Nanobody design against an SMP-30/gluconolactonase/LRE family protein

The target is an SMP-30/gluconolactonase/LRE family protein from Nocardiaceae: MVPRSEGLTLSADGRAVYTDDLFTGQIIRVPLDSPDQWTVVATLPGALPGPDDLTASQDGALYVAAHLEGAVYRVDPDTGAACAIATGLSGGWTGPSSVRIGPHGEGWALYATAFDGTLRRQIPPARVDLAPARGH

The starting nanobody, numbered sequentially along its chain, is: QVQLQESGGGLVQPGGSLRLSCAASGSLSGKSVTGWYRQVPGKERELVATIGDDDQEYFADSARGRFTISRGNAKNTVYLQMNNLKPEDTAVYYCWSLDIRGHLDYTWGQGTQVTVSS

This is the structural model for those sequences.
Amino acid sequence: MVPRSEGLTLSADGRAVYTDDLFTGQIIRVPLDSPDQWTVVATLPGALPGPDDLTASQDGALYVAAHLEGAVYRVDPDTGAACAIATGLSGGWTGPSSVRIGPHGEGWALYATAFDGTLRRQIPPARVDLAPARGH
Amino acid sequence: QVQLQESGGGLVQPGGSLRLSCAASGSLSGKSVTGWYRQVPGKERELVATIGDDDQEYFADSARGRFTISRGNAKNTVYLQMNNLKPEDTAVYYCWSLDIRGHLDYTWGQGTQVTVSS
């Protein structure tokens, strides 16, 4: 089976990539040493979340731009839990299309951009380790 | 469909540097993951480095801090810069690419020998 992917990010441990399917709302893990053994690790709630870009934090969480819904989700790929951490953004073709982790002060924040040219910033709660899952 | 060609291997002294290149026979899509693994005869392949379509990078512990990975401007070439080489880095280095659009096409190159010896 071939997923219809709109986004791509490496897993925190570098052993897999995560992607998603805009129409089914599925979040998919593709192992790099056996890509044909891909799995669905979560499905975003709702009728048409329309996931697009996603990124991983060092702690293994995924942050997913739900382009069609106008939301950003935090997904735990181990349990499949998905929680909207930003809602009420523009949806449809002007909705959030990119999400990344970037510096904010001495820590990190989540930045989401949309096709309407807007940029949103979300600062994590104190207990969330948002450090990016890069280069270890 | 896409073929990968490695180059840049060779013989180098300990502490030396090499730059490996991986050239694709066609355009890699913007939704691909490309990387390098290495193999010592009689042992299993070891993942060395990975680069994603947004230039996310991952390195094995053995490579971290000594190797860097990058894409060329035309998006059909990936480079592995290897610095401070050690005899244990001696292996055949293979480039690989996974295209996640379409059919999850996973492609491997022919390999290039790296030998680190005094």

All structures and outcomes here are computed predictions, not experimental measurements.

1. The first candidate carries D53V, Y58R and I100S. In the binder's CDR2, Asp53 touches target Leu8 and Tyr58 meets target Asp13 and Gly14; in CDR3, Ile100 lies against target Leu8 and Val17. The candidate scores below the starting design, which remains the incumbent. No reliable pose emerges, but serine may cover that hydrophobic patch poorly.

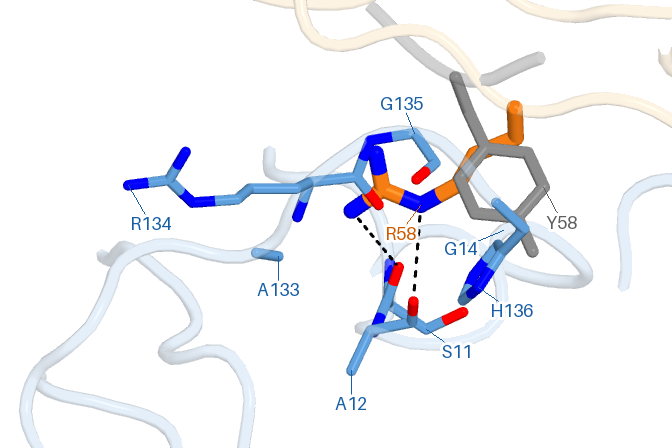
Y58R near target Gly14 and Arg134, with the old side chain gray, the new one orange and target residues blue. Dashes in these pictures mark polar contacts in a single prediction; only those that persist from model to model count as bonds in the text.

2. Next come Q56E, Y58D and I100R. Gln56 hydrogen-bonds to target Thr9 and the Leu10 backbone, while Tyr58 and Ile100 sit as before. Predicted affinity is lower, and the incumbent stays. The binder's placement is uncertain; putting charged arginine beside target Leu8 and Val17 is a plausible cost.

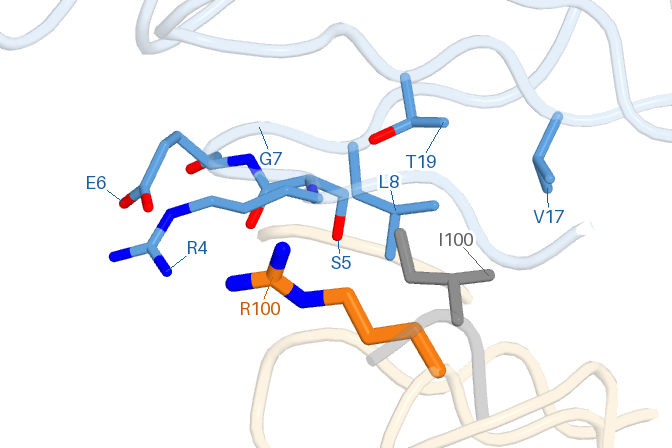
I100R, overlaid on the earlier pose, near target Leu8, Val17 and Thr19.

3. This candidate pairs G52T with Q56E. Gly52 only grazes target Leu10, near the hydrogen bonds of binder Gln56. The modelled interface improves greatly, making this the incumbent. Thr52 rests against target Leu8 and Leu10, while Glu56 keeps the hydrogen bonds and reaches target Arg134. Threonine probably fills a gap, and glutamate may suit the nearby positive charge, though their contributions cannot be separated.

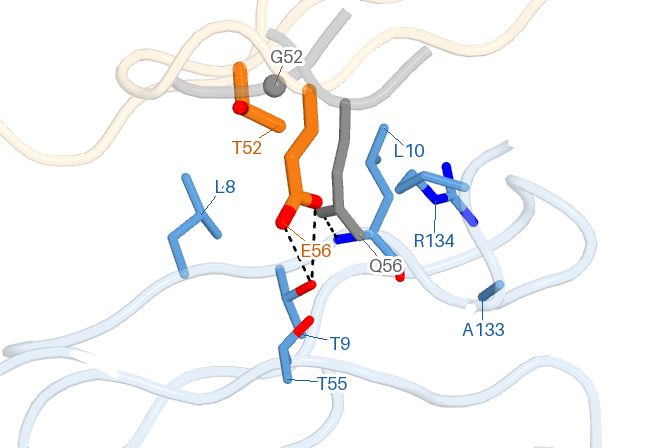
Q56E and G52T beside target Leu8, Thr9, Leu10 and Arg134.

4. V33Q, R101L and Y106S come together. Val33, in CDR1, touches target Leu8 and Val17; Arg101 forms a salt bridge with target Glu6; Tyr106 contacts target Leu32 and Pro35. The candidate is far inferior by the score and is dropped. Without a dependable pose, one can only suspect that polar glutamine disrupts hydrophobic packing and serine is too short.

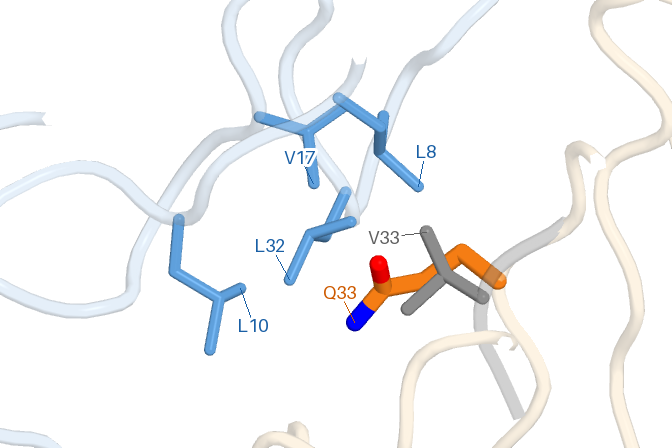
V33Q among target Leu8, Leu10, Val17 and Leu32.

5. The mutations are V33Y, T52I and Y106K. Val33 and Thr52 both touch target Leu8, and Tyr106 hydrogen-bonds to the backbone of target Leu32. Together they are predicted to impair binding severely, so none is kept. The pose is unresolved, but larger side chains at 33 and 52 could crowd the target's leucines.

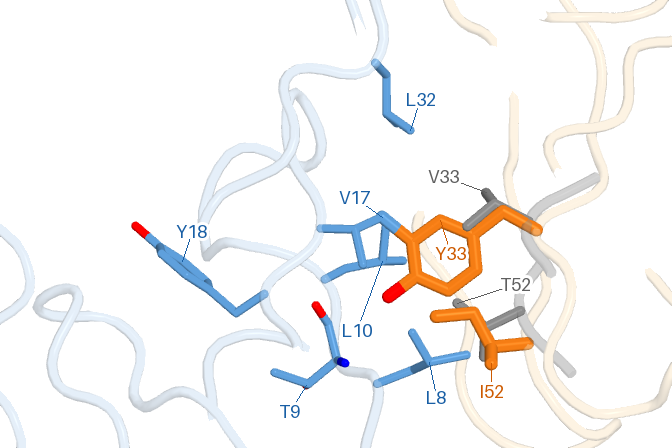
V33Y and T52I near target Leu8, Leu10 and Val17.

6. Here the set is K31I, I100L and R101G. Lys31 skims target Ser5 through Leu8, Ile100 touches target Leu8 and Thr19, and Arg101 engages target Ser5 and Glu6. Predicted affinity is about unchanged, and the incumbent stands. Ile31 meets target Glu6, Leu100 retains target Thr19, and Gly101 makes no lasting contact. Arg101 may be dispensable because repulsion from target Arg4 offsets its salt bridge.

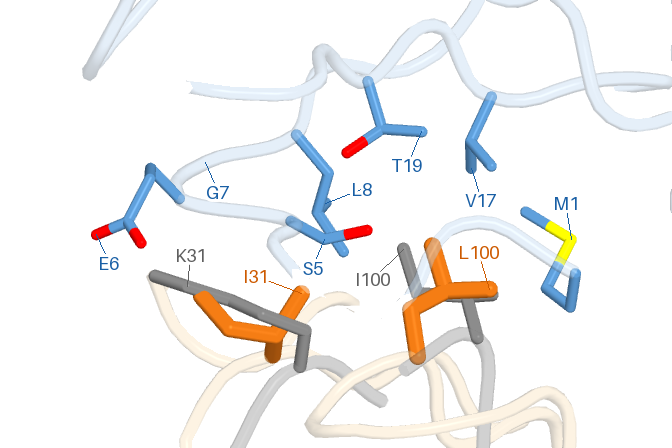
I100L and K31I near target Glu6, Leu8 and Thr19.

7. T50I accompanies R101K. Thr50 touches target Leu10, and Arg101 lies between target Arg4 and Glu6. The candidate scores about level with the incumbent and is not adopted. Ile50 still meets target Leu10. Lys101 keeps a hydrogen bond to the target's Ser5 backbone but loses both the salt bridge and the repulsion, which may cancel.

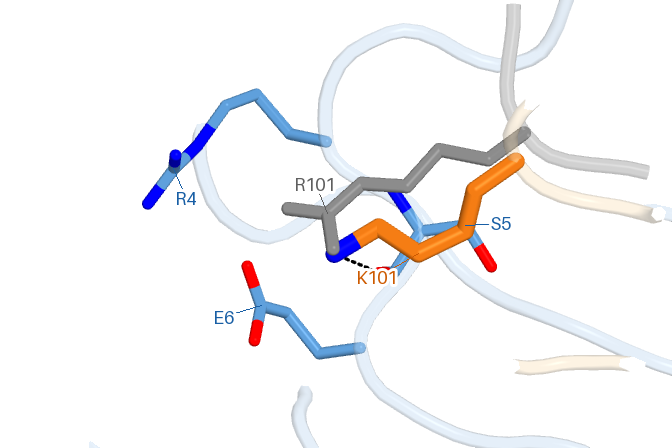
R101K beside target Arg4, Ser5 and Glu6.

8. Now consider E56L, E57F and L104V. Glu56 hydrogen-bonds to target Thr9 and Leu10, the Glu57 backbone bonds to target Arg134, and Leu104 contacts target Val30, Pro35 and Trp38. The modelled interface deteriorates, leaving the incumbent in place. Phe57 makes a backbone bond with target Gly135, but Leu56 touches only target His136, and Val104 only target Pro35. Lost hydrogen bonds and shorter reach probably both matter.

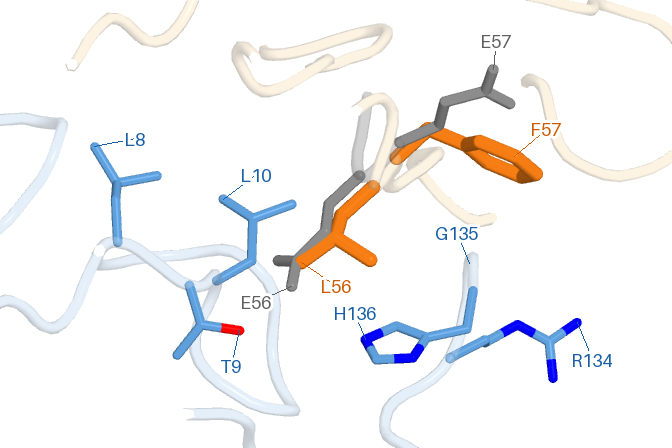
E56L and E57F near target Thr9, Gly135 and His136.

9. This candidate combines D53V and L98Y. Asp53 brushes target Leu8, and Leu98 rests on target Pro35. It scores below the incumbent and is set aside. Val53 has no stable contact, while Tyr98 adds target Val30 as binder Leu104 loses it. The ring may compete with its neighbour, though the contacts give no clear explanation.

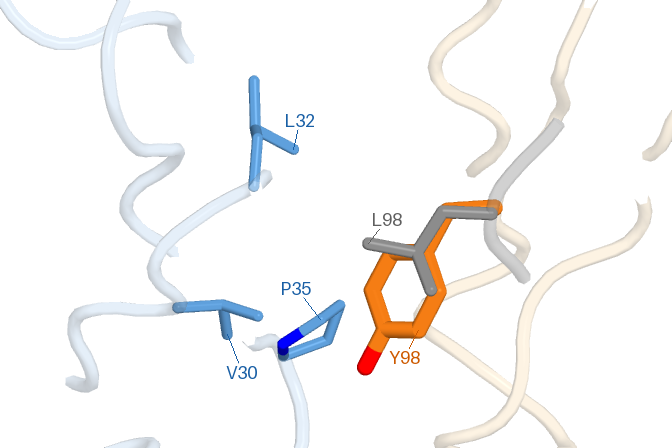
L98Y beside target Val30, Leu32 and Pro35.

10. E56M, E57Y and Y58Q change a CDR2 stretch that hydrogen-bonds to target Thr9, Leu10, Arg134 and Asp13. Predicted affinity is lower, so the incumbent holds. Tyr57 touches target Gly135, and Gln58 bonds to the target's Ala12 backbone. Met56 still meets target Thr9 but lacks glutamate's hydrogen bonds, a likely source of the loss.

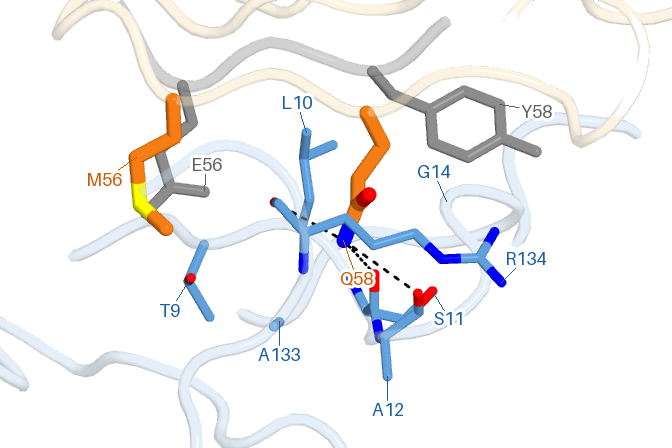
Y58Q and E56M near target Thr9, Ala12 and Gly14.

11. The next mutations are S32G, R101K and G102P. Ser32 grazes target Leu8, Arg101 pairs with target Glu6, and Gly102 skims target Val2 and Pro3. The score hardly moves, and nothing carries forward. Lys101 bonds to the target's Ser5 backbone, while Gly32 and Pro102 make little or no contact, suggesting peripheral roles.

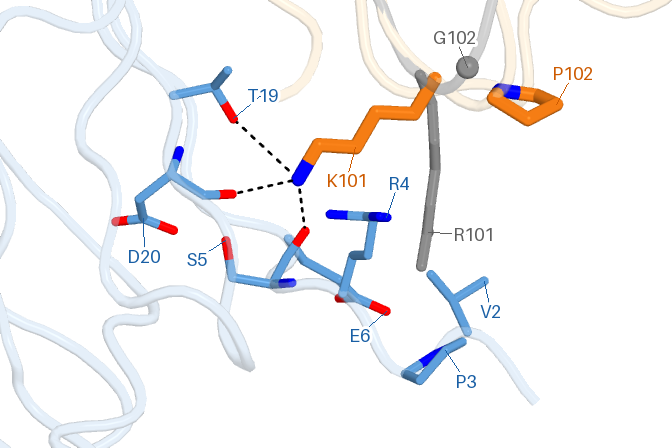
R101K and G102P near target Val2, Pro3, Ser5 and Glu6.

12. Y58D joins R101G and L104I. Tyr58 hydrogen-bonds to the target's Asp13 backbone, Arg101 contacts target Ser5 and Glu6, and Leu104 covers target Val30, Pro35 and Trp38. Superior by the score, this candidate becomes the incumbent. Asp58 forms a salt bridge with target Arg134, Ile104 preserves leucine's contacts, and Gly101 disengages. The new charge pair may help, although no mutation is isolated. Y58D also appears in candidate 2, so its companions seem to matter.

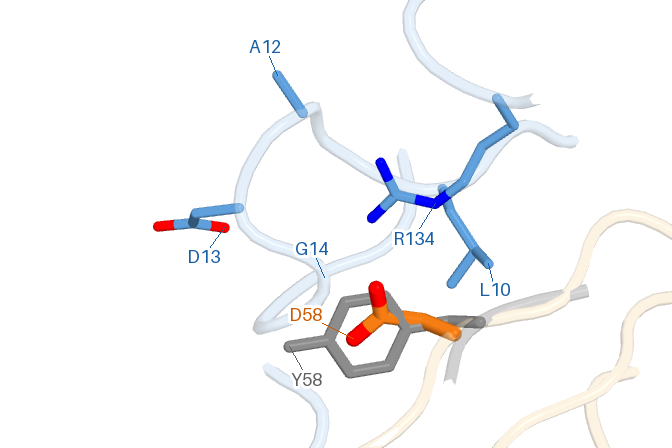
Y58D near target Asp13, Gly14 and Arg134.

13. D53N, H103P and Y106Q follow. Asp53 and His103 have no persistent target contacts, and Tyr106 now touches only target Pro35. The combination is predicted to improve binding and takes over as incumbent. Gln106 keeps that contact, Asn53 and Pro103 remain unengaged, and binder Ile100 regains target Leu8 while some other contacts vanish. These shifts do not explain the gain; proline might stiffen CDR3.

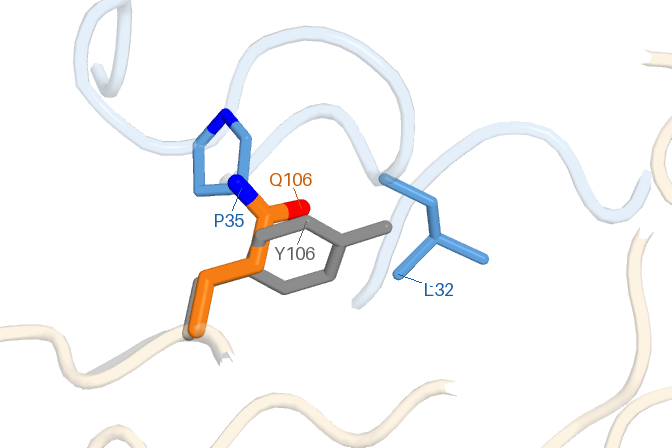
Y106Q beside target Leu32 and Pro35.

14. In CDR1, G30P is paired with V33G. Gly30 lightly touches target Glu6, and Val33 sits against target Leu8. The candidate is inferior by the score and is discarded. Pro30 has no steady partner and Gly33 scarcely reaches the leucine, so removing valine probably leaves a hydrophobic gap.

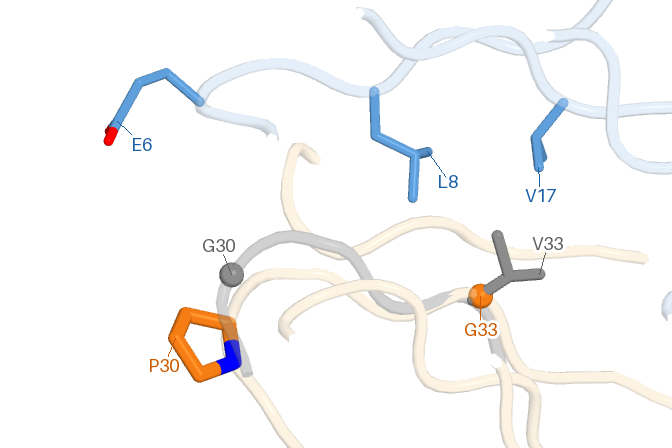
V33G and G30P near target Glu6, Leu8 and Val17.

15. This candidate carries E56W and W96E. Glu56 hydrogen-bonds to target Thr9 and Leu10, while Trp96 lies against target Leu32. The modelled interface deteriorates sharply, and the incumbent remains. The binder shifts: Trp56 meets another surface, including target Tyr63 and Ile85, Glu96 makes no stable contact, and Thr52 leaves the target's leucines. Either a bulky ring at a polar site or a charge at a hydrophobic one could dislodge it.

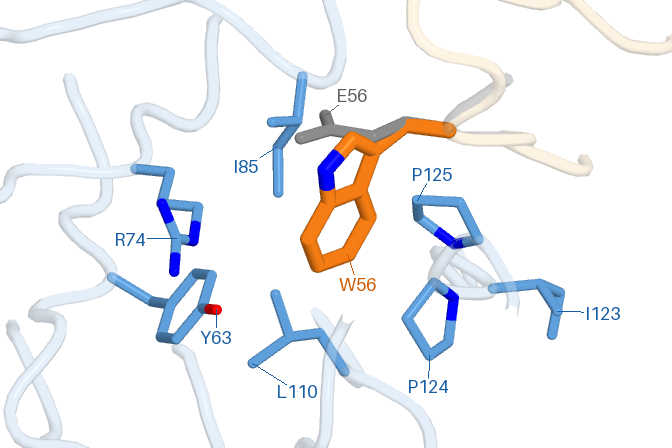
E56W, with the earlier binder overlaid on the candidate's pose, near target Tyr63, Arg74 and Ile85.

16. E56S comes with I104M. Glu56 holds the same hydrogen bonds, and Ile104 touches target Pro35 and Trp38. Predicted affinity is much lower, and neither mutation is kept. Met104 contacts target Val30 and Trp38, while Ser56 hardly reaches target Thr9 and Leu10. Polarity alone seems insufficient at 56 without length, though methionine may share the blame.

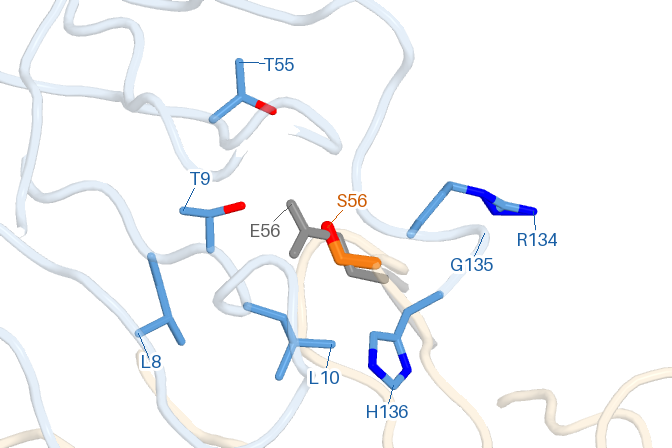
E56S near target Thr9, Leu10 and Arg134.

17. The mutations are K31M and D58G. Lys31 now touches target Glu6 and hydrogen-bonds to target Thr19 and the Asp20 backbone; Asp58 pairs with target Arg134. The candidate scores about the same as the incumbent, which stays. Both positions lose those contacts, while binder Tyr37 gains hydrogen bonds to target Leu32 and Asp33. Perhaps these compensate, or the lost interactions contribute little.

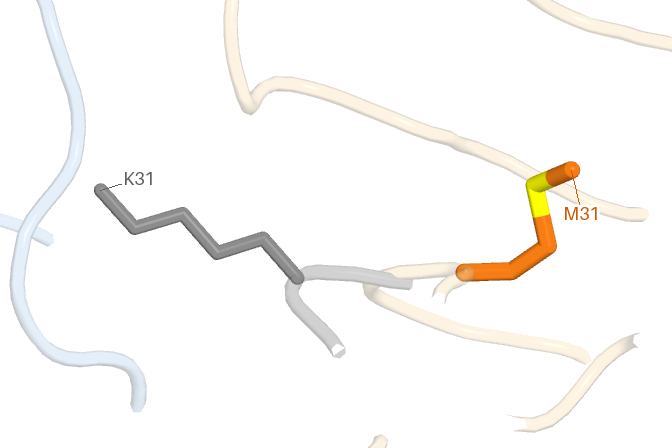
K31M, with the earlier binder overlaid on the candidate's pose and no target residue near enough to draw.

The best design is candidate 13, carrying G52T, D53N, Q56E, Y58D, R101G, H103P, L104I and Y106Q. It scores far above the start, and its interface is predicted with moderate confidence.

Its sequence is: QVQLQESGGGLVQPGGSLRLSCAASGSLSGKSVTGWYRQVPGKERELVATITNDDEEDFADSARGRFTISRGNAKNTVYLQMNNLKPEDTAVYYCWSLDIGGPIDQTWGQGTQVTVSS

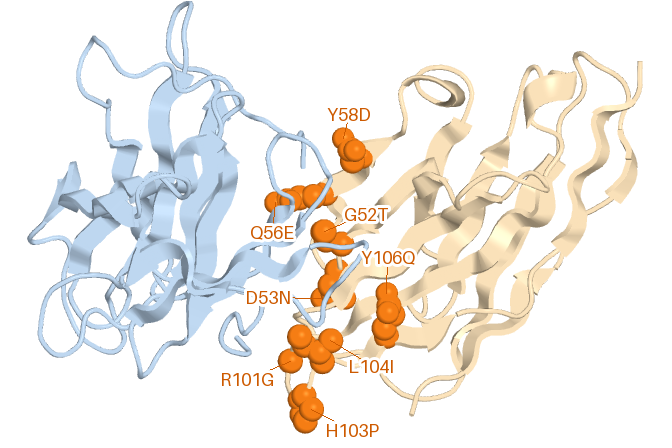
The final complex, with the target pale blue, the binder pale orange and side chains that differ from the start as orange spheres.

The predictions favor a binder that grips the target strand from Leu8 to Leu10, although grouped mutations make each preference an inference. Binder position 56 appears to need a long hydrogen-bonding side chain, such as glutamate. Thr52, Val33 and an aliphatic residue at 100 supply the neighbouring packing. A second hydrophobic patch, target Leu32, Pro35 and Trp38, suits binder Trp96, Leu98 and isoleucine or leucine at 104, with Gln106 alongside.

Binder Asp58 complements target Arg134 but seems dispensable, as do binder Lys31 and the original Arg101. The predictions disfavor candidates with short or hydrophobic residues at 56, polar or charged replacements at 96 or 100, or a bulky, polar or missing side chain at 33.